# Mutating a minibinder against an Actinomyces DUF4304 protein

The target is a DUF4304 domain-containing protein from Actinomyces.

Target sequence: MPMTQADVRDCIAPELKEFGMRRRGLRWFWSGPEVRWSLHLTKIPRREWVSFELSGGLAAEDPGTPSSPTGSGFQLHMYLADWDIDEDVTVRMVEDLGYTALPDNTRRALLKRMVAMVCRYVSEHSTVEQLVRAYAAGEYRSSIIFKDLRRTLEGYSGCV

Starting binder sequence: SEEEIKEEVEELFEKIPEEYEDKMSVRQLHLINFVFSVVTEILPKLLEPNSDIKEVLEKLIEIVKEKFKEKFDDEEVDFLTKVLKEVLKQ

The predicted pose of the binder on its target:
């Protein structure tokens, strides 16, 4: 019996909560000293898959309550599909709930591994300096970066 | 009819990555998925009792252009506009 979006939510929520993310529906929010992050679990309508989006933003630019991913609070958006969870296993394979070659217990273990990677990622990208290093290393070339954030990160790089 | 339009718009946006998968970069596919998330947020606000899908899609294109011209560079906006116009041809 394939997992549902609710099964995915229930699999990942305890570990995200233990890490310290605050949940609102299918979104989990985390605030570092200078950078805040949001993990969003969506279901693609009329498909048997889910999607994980990790969104980041500079806390100083919107110090109030985090807005939706399309709001002013988040200027960097990444889909996790291409992240490597294990040898020859990406998040995309876990997101496809109709992929029958992946047993339910294995998918649950991979989801928990993905969550650990997300939690590690946000903790390691919690300052402007860390974002600047990631940007300079090309980590966001396939990501959506709003041009105001892009200019800000490039400005820090050029002010050396 | 409103529900039918909503479903058809959502289906069209789900199909775009499949139709263009081997013609687009990973970044371009991510841009389309991001637009899809914005569309699902905006679409309920555009539905009116006698709307047809072409009228709804034209409104969506204008809103996406306006909402994103300040956030994306001209090449990204042009790409997104091209994709949305392709949806209109359906």
């Amino acid at each position: 019996m394939p997992m549902t979006q609710a099964d995915v939510r229930d699999c990942i929520a305890p570990e995200l909560k233990e890490f310290g993310m605050r949940r609102r529906g299918l979104r989990w929010f985390w605030s570092g000293p200078e950078v805040r992050w949001s993990l969003h679990l969506t279901k693609i309508p009329r498909r048997e898959w889910v999607s994980f989006e990790l969104s980041g933003g500079l806390a100083a630019e919107d110090p109030g309550t985090p807005s939706s991913p399309t709001g002013s609070g988040f200027q960097l958006h990444m889909y996790l599909a291409d992240w490597d969870i294990d040898e020859d296993v990406t998040v995309r394979m876990v997101e496809d709930l109709g992929y029958t070659a992946l047993p339910d217990n294995t998918r649950r273990a991979l989801l928990k591994r993905m969550v650990a990677m997300v939690c590690r990622y946000v903790s390691e990208h919690s300052t402007v300096e860390q974002l600047v290093r990631a940007y300079a290393a090309g980590e966001y070339r396939s990501s959506i970066i709003f041009k105001d954030l892009r200019r800000t990160l490039e400005g820090y790089s050029g002010c050396v | 009819s409103e529900e039918e339009i909503k479903e058809e718009v959502e289906e069209l946006f789900e199909k775009i990555p499949e139709e263009y998968e081997d013609k687009m970069s990973v970044r371009q596919l991510h841009l389309i998925n991001f637009v899809f998330s914005v569309v699902t947020e905006i679409l309920p606000k555009l539905l009116e009792p006698n709307s047809d899908i072409k009228e709804v899609l034209e409104k969506l294109i204008e809103i996406v252009k306006e909402k994103f011209k300040e956030k994306f560079d001209d090449e990204e906006v042009d790409f997104l506009t091209k994709v949305l116009k392709e949806v209109l041809k359906q």

Every structure and binding outcome here is a computer prediction, not a measurement.

## 1. H30W/E41L

What happens when H30W/E41L puts two hydrophobic side chains on the binder's helix 2?

The variant scores below the starting design. It enlarges a ring and removes a negative charge, but neither binder can be placed reliably on the target, so contacts cannot explain the drop. The start remains the working design.

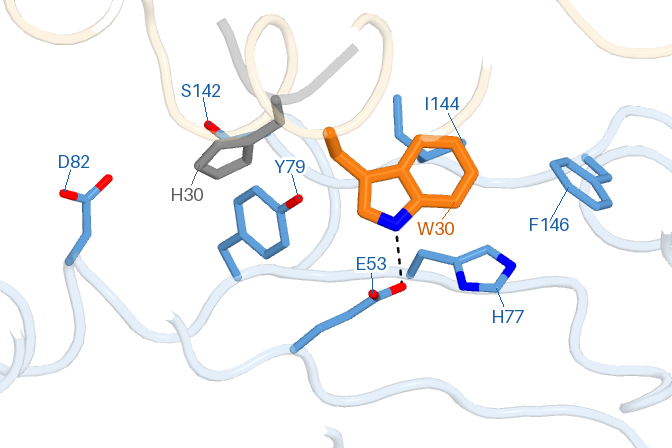
H30W, with the old side chain in gray, the new one in orange, and target residues including H77, Y79 and S142 in blue. Here and below, any dashes link polar atoms that lie close in one sampled model; a bond that most other predictions lack is treated as absent in the text.

## 2. E14G/E41F

How does the binder fare when E14G/E41F replaces a glutamate on each of helices 1 and 2?

Predicted affinity falls, and the pair is dropped. Glycine tends to loosen helices and phenylalanine adds nonpolar bulk, but without a dependable pose the cause stays unknown.

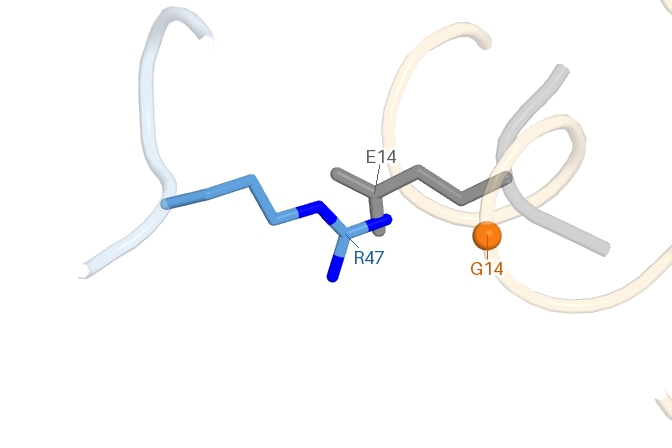
E14G near target R47, with the old binder laid onto the new pose.

## 3. R27A/F72Y

What does R27A/F72Y do by trimming a helix 2 arginine and adding a hydroxyl to a loop phenylalanine?

The predicted effect is negative, so the working design stays as it is. The binding geometry is still too uncertain to connect either mutation with a contact.

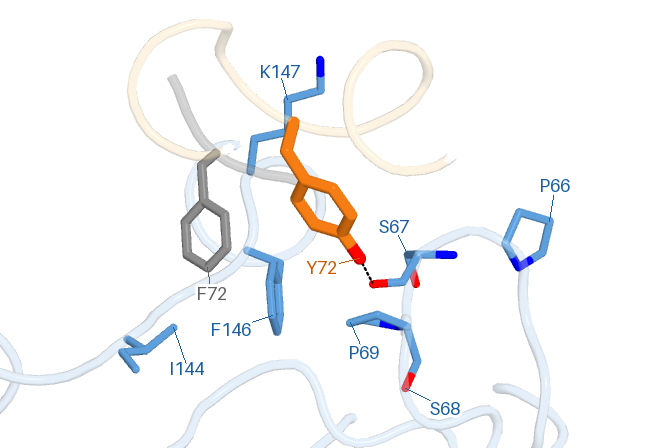
F72Y with target residues including P69, I144, F146 and K147.

## 4. L31S/F72E

What follows from L31S/F72E, which makes hydrophobic positions on helix 2 and in a loop polar?

Predicted binding is weaker, and neither mutation is kept. Losing two large nonpolar side chains could cost packing within the binder or against the target, though no trustworthy complex confirms this.

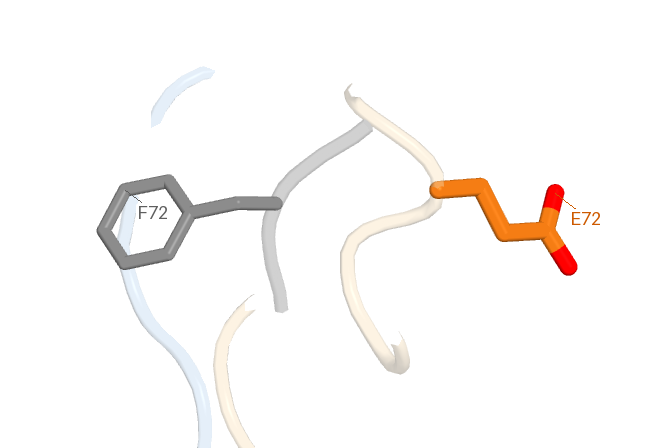
F72E, with the old binder superimposed on the new pose.

## 5. E10G/E41K

Does it matter if E10G/E41K removes a charge on helix 1 and reverses one on helix 2?

The variant scores about level with the working design and is set aside. Making the binder less negative in this way leaves its placement unresolved.

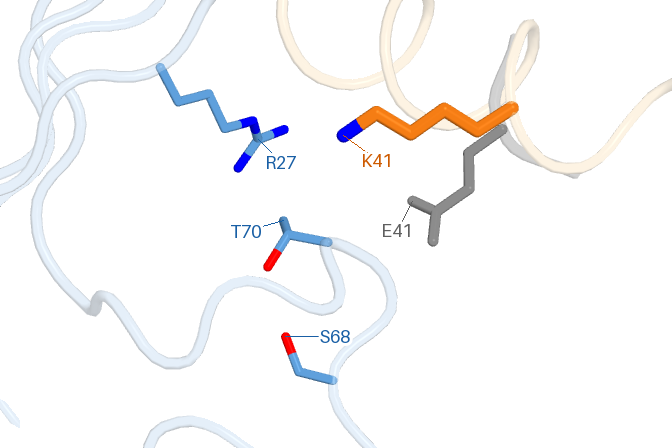
Binder mutation E41K with target R27, S68 and T70.

## 6. K15D

What is the effect of K15D, a charge reversal on helix 1?

Predicted affinity is essentially unchanged, so K15 stays. Neither version has a settled pose, which leaves any role for this residue at the interface open.

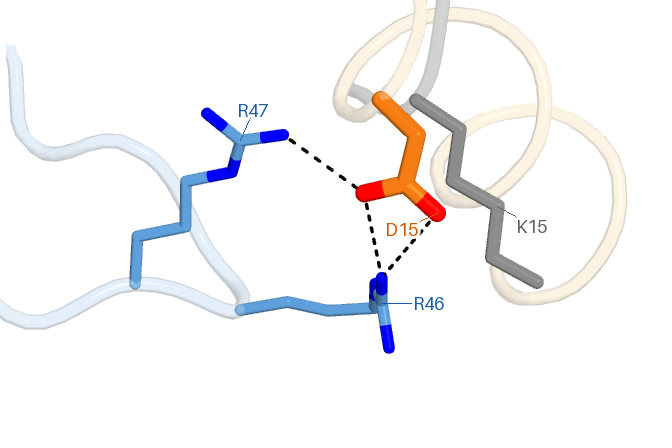
K15D with target R46 and R47.

## 7. H30N

How does H30N, which exchanges a helix 2 ring for a small amide, affect the design?

Predicted affinity rises, and this variant becomes the working design. The binder now adopts a well-defined pose, with its N30 resting against target Y79 and hydrogen bonding to the backbone of target S142. Asparagine is plausibly compact enough to fit beside the tyrosine while presenting a polar group to the main chain.

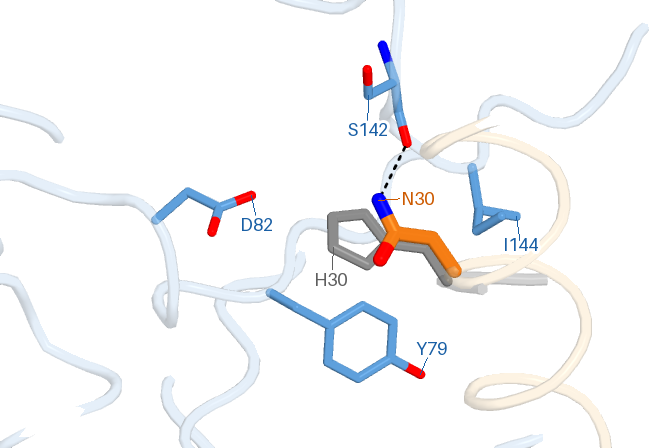
H30N with target Y79, D82, S142 and I144.

## 8. R27M

What changes when R27M puts a neutral, flexible side chain on helix 2?

The predicted effect is negligible, and arginine stays. Binder R27 lies against target S142 and hydrogen bonds to the backbone of target S143, but sits near the like charge of target R150. Methionine gives up the bond and packs along target S142, S143 and I144. Added packing and relief from repulsion may roughly repay the loss.

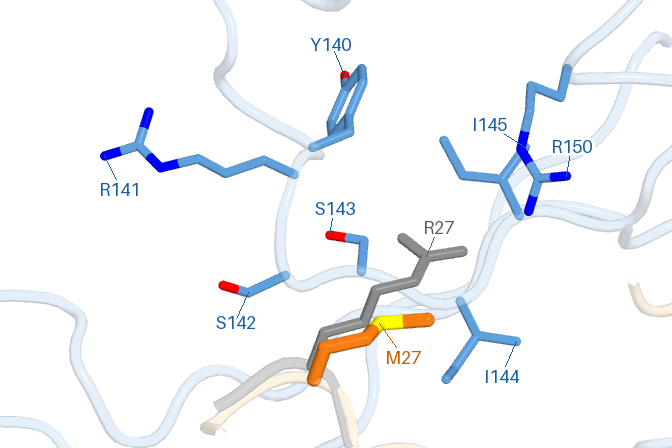
R27M with target residues including S142, S143, I144 and R150.

## 9. F34T/E70W

What comes of F34T/E70W, which takes an aromatic group off helix 2 and adds one to a loop?

The variant scores far below the working design, loses its reliable pose and is discarded. Binder F34 packs against target H77, I144 and F146, with its backbone hydrogen bonded to target Y79, whereas binder E70 only grazes target K147. Threonine is probably too small for that largely nonpolar patch, although the tryptophan may also contribute.

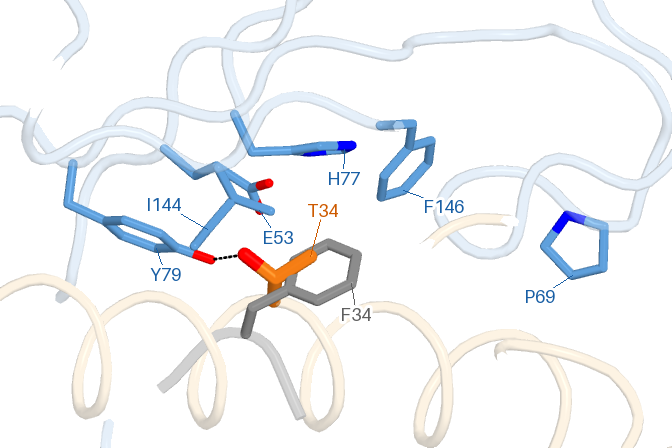
F34T with target residues including H77, Y79, I144 and F146.

## 10. N30F

How does the binder respond to N30F on helix 2?

Predicted binding is much weaker, so N30 is retained. Phenylalanine cannot make asparagine's hydrogen bond to the backbone of target S142, it may crowd target Y79, and the pose becomes uncertain. Designs with histidine or tryptophan here also lack a clear pose, suggesting that the site prefers a small polar group to a ring.

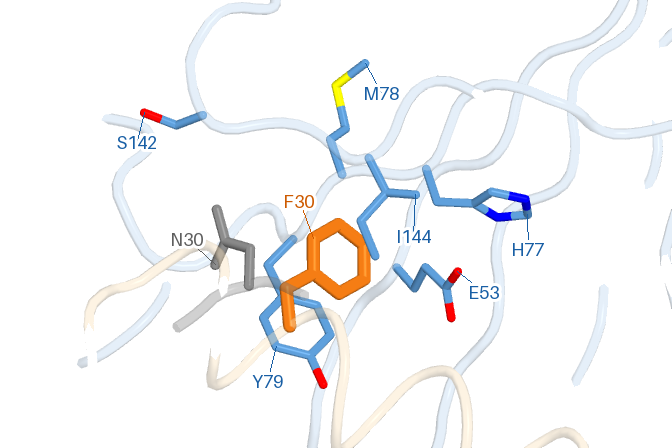
N30F with target residues including H77, Y79 and S142.

## 11. K6E/F34L

What results when K6E/F34L reverses a helix 1 charge and puts leucine on helix 2?

Predicted affinity falls sharply, no dependable pose remains, and the pair is rejected. Binder K6 has no consistent contact with the target, so suspicion rests on F34L, though it is not tested alone. Leucine is hydrophobic but may fail to cover target H77, I144 and F146 as a broad, flat ring does.

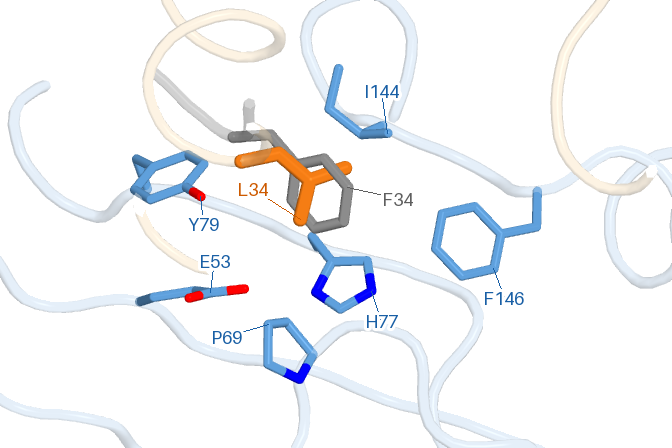
F34L with target residues including H77, I144 and F146.

## 12. S37N/K71V

Where does S37N/K71V, with an amide on helix 2 and a valine in a loop, leave the design?

It scores far above the working design and replaces it. Binder S37 has no regular partner, while the longer N37 hydrogen bonds to target Y79. Binder V71 preserves lysine's packing against target F146 and its main-chain hydrogen bond with target K147, and also meets target P69. A branched hydrocarbon seems well suited to the proline and phenylalanine rings. Binder L31 loses contact with target I144, and the gain cannot be divided between the mutations.

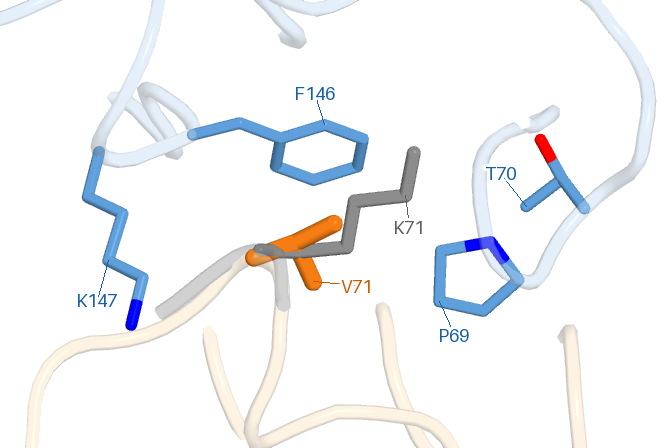
K71V with target P69, T70, F146 and K147.

## 13. N33L/E70W

What happens when N33L/E70W makes helix 2 and a loop more hydrophobic?

The pair is expected to hurt badly and is not carried forward. Binder L33 sits against target Y79 just as asparagine does. Binder W70 only brushes target S67 and K147, hardly more than glutamate manages, and binder L31 regains target I144. These contacts do not explain so large a loss.

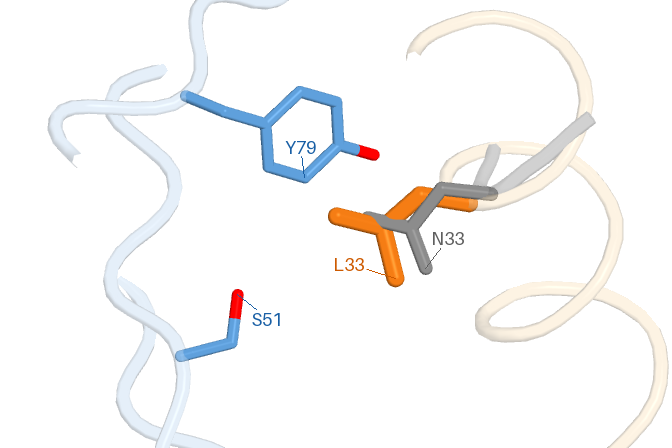
N33L with target S51 and Y79.

## 14. N33L

What does the helix 2 mutation N33L do alone?

Predicted binding is weaker, and N33 stays. Again the packing against target Y79 survives and binder L31 returns to target I144, so the contacts give no clear cause, though the site may prefer a polar group. The drop is smaller than in variant 13, implying that E70W adds a cost there.

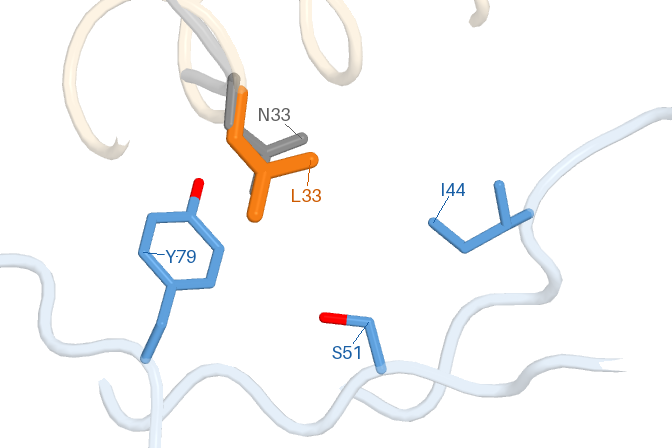
N33L with target I44, S51 and Y79.

## 15. E14G/F72L

How does the design fare when E14G/F72L shrinks side chains on helix 1 and in a loop?

The predicted effect is positive, and both mutations join the working design. Binder E14 packs against target R46 and forms a salt bridge with target R47, whereas glycine only skims target P45 and R46. Binder L72 keeps phenylalanine's contact with target F146 but not with target I144.

Elsewhere, binder E18 switches its salt bridge from target R47 to R46, and binder N33 gains a hydrogen bond to target S51. Binder V26 leaves target S142, and binder N37 loses its bond to target Y79. Smaller side chains may let the interface settle differently, but neither mutation can be credited alone.

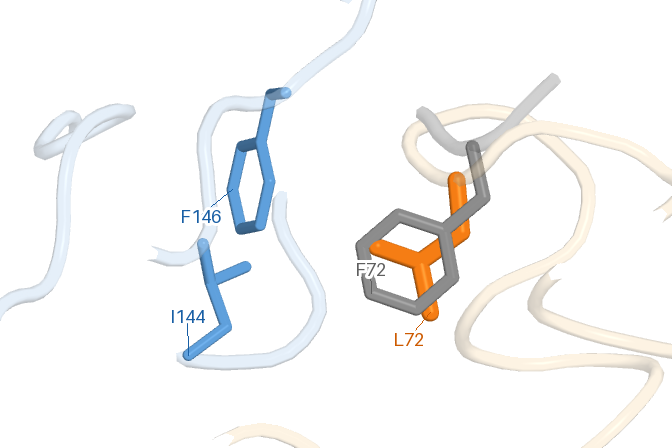
F72L with target I144 and F146.

## 16. K15E

What does the helix 1 charge reversal K15E do in this setting?

Predicted affinity falls steeply, so lysine is kept. Either residue makes only glancing contact with target R46, but the surroundings shift. The backbones of binder G14 and I16 now hydrogen bond to that arginine, and binder F13 meets target P45. Meanwhile, binder E11 loses its salt bridge to target R46, and binder F34 stops packing against target Y79. The added acid may favor a helix 1 arrangement that sacrifices more valuable contacts. K15D is neutral in variant 6, perhaps because there is no defined interface to disturb.

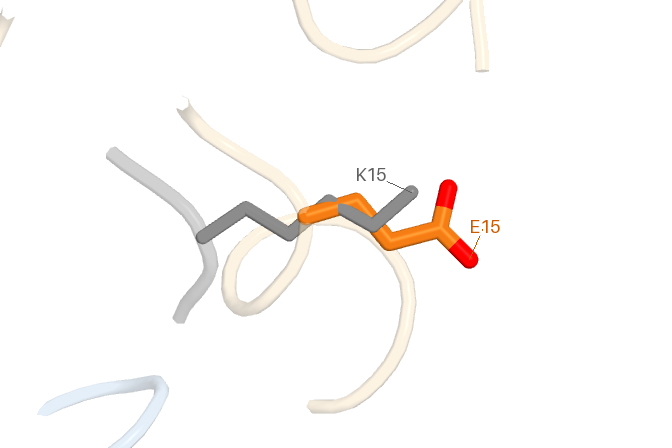
K15E, with the old binder overlaid on the new pose.

## 17. R27H/D73E

What is the effect of R27H/D73E, which puts histidine on helix 2 and lengthens a loop acid?

Predicted binding is about the same, and the working design stands. Binder H27 keeps arginine's contact with target S142 and hydrogen bonds to the backbone of target S143, while binder V26 returns to target S142. Binder E73 retains aspartate's salt bridge to target R150, adds one to target R151, and packs against target K147 and R150. The extra contacts bring no clear benefit, possibly because water competes for these polar groups.

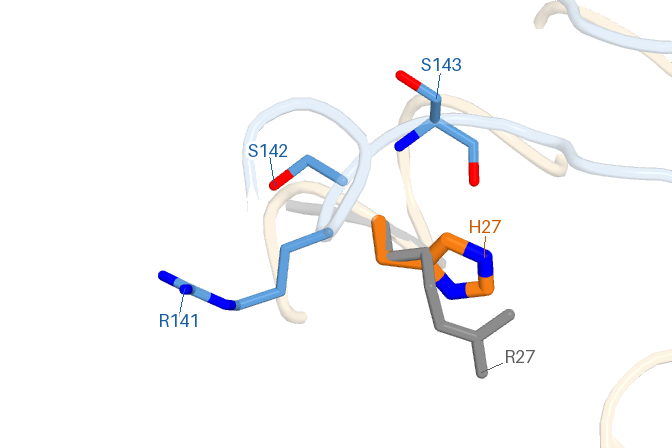
R27H with target R141, S142 and S143.

## 18. F34M/L72R

What follows when F34M/L72R places methionine on helix 2 and arginine in a loop?

The predicted effect is strongly negative, the pose is no longer reliable, and the pair is dropped. Binder F34 and L72 both contact target F146, and F34 also lies against target H77, Y79 and I144. Flexible methionine may substitute poorly for the ring, and arginine brings charge to a nonpolar contact. Either could account for the loss.

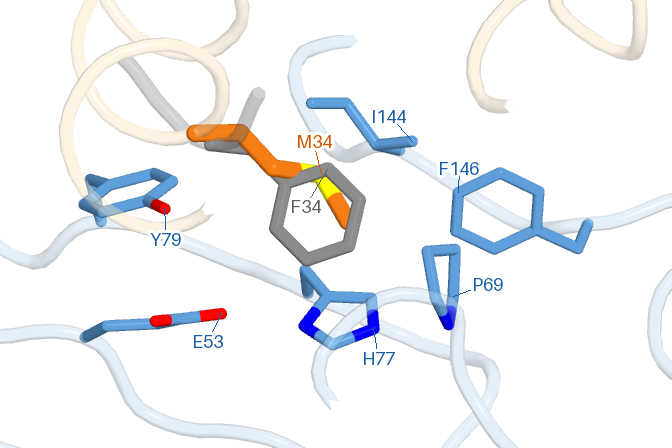
F34M with target residues including H77, Y79, I144 and F146.

## The final design and what the target favors

The best design carries E14G/H30N/S37N/K71V/F72L. It scores far above the start and has a confidently predicted interface.

Final binder sequence: SEEEIKEEVEELFGKIPEEYEDKMSVRQLNLINFVFNVVTEILPKLLEPNSDIKEVLEKLIEIVKEKFKEVLDDEEVDFLTKVLKEVLKQ

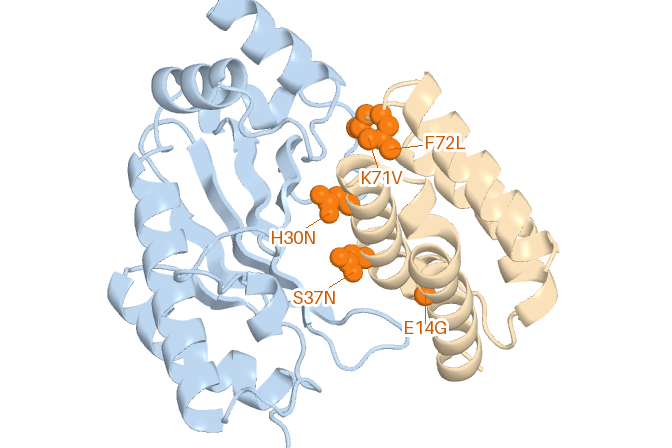
The final complex, with the target in pale blue, the binder in pale orange, and side chains that differ from the start as orange spheres.

The predictions favor an interface centered on the binder's helix 2. Position 34 appears to need an aromatic ring against target H77, Y79, I144 and F146, although every replacement comes with a second mutation. Single mutations support small amides at binder positions 30 and 33, which pack against target Y79 and hydrogen bond to the target's S142 backbone and S51, respectively. Binder L31, F36 and V38 add nonpolar packing, and binder E41 pairs with target R27.

In the binder's loop, the predictions favor modest hydrophobic side chains at 71 and 72 against target F146, backbone hydrogen bonds to target K147, and an acid at 73 facing target R150. On helix 1, binder E11 and E18 supply acids for target R46.

The changes to avoid in this modelled interface are rings at binder position 30, leucine at 33, nonaromatic residues at 34, glutamate at 15, and probably tryptophan at 70 or a charge at 72.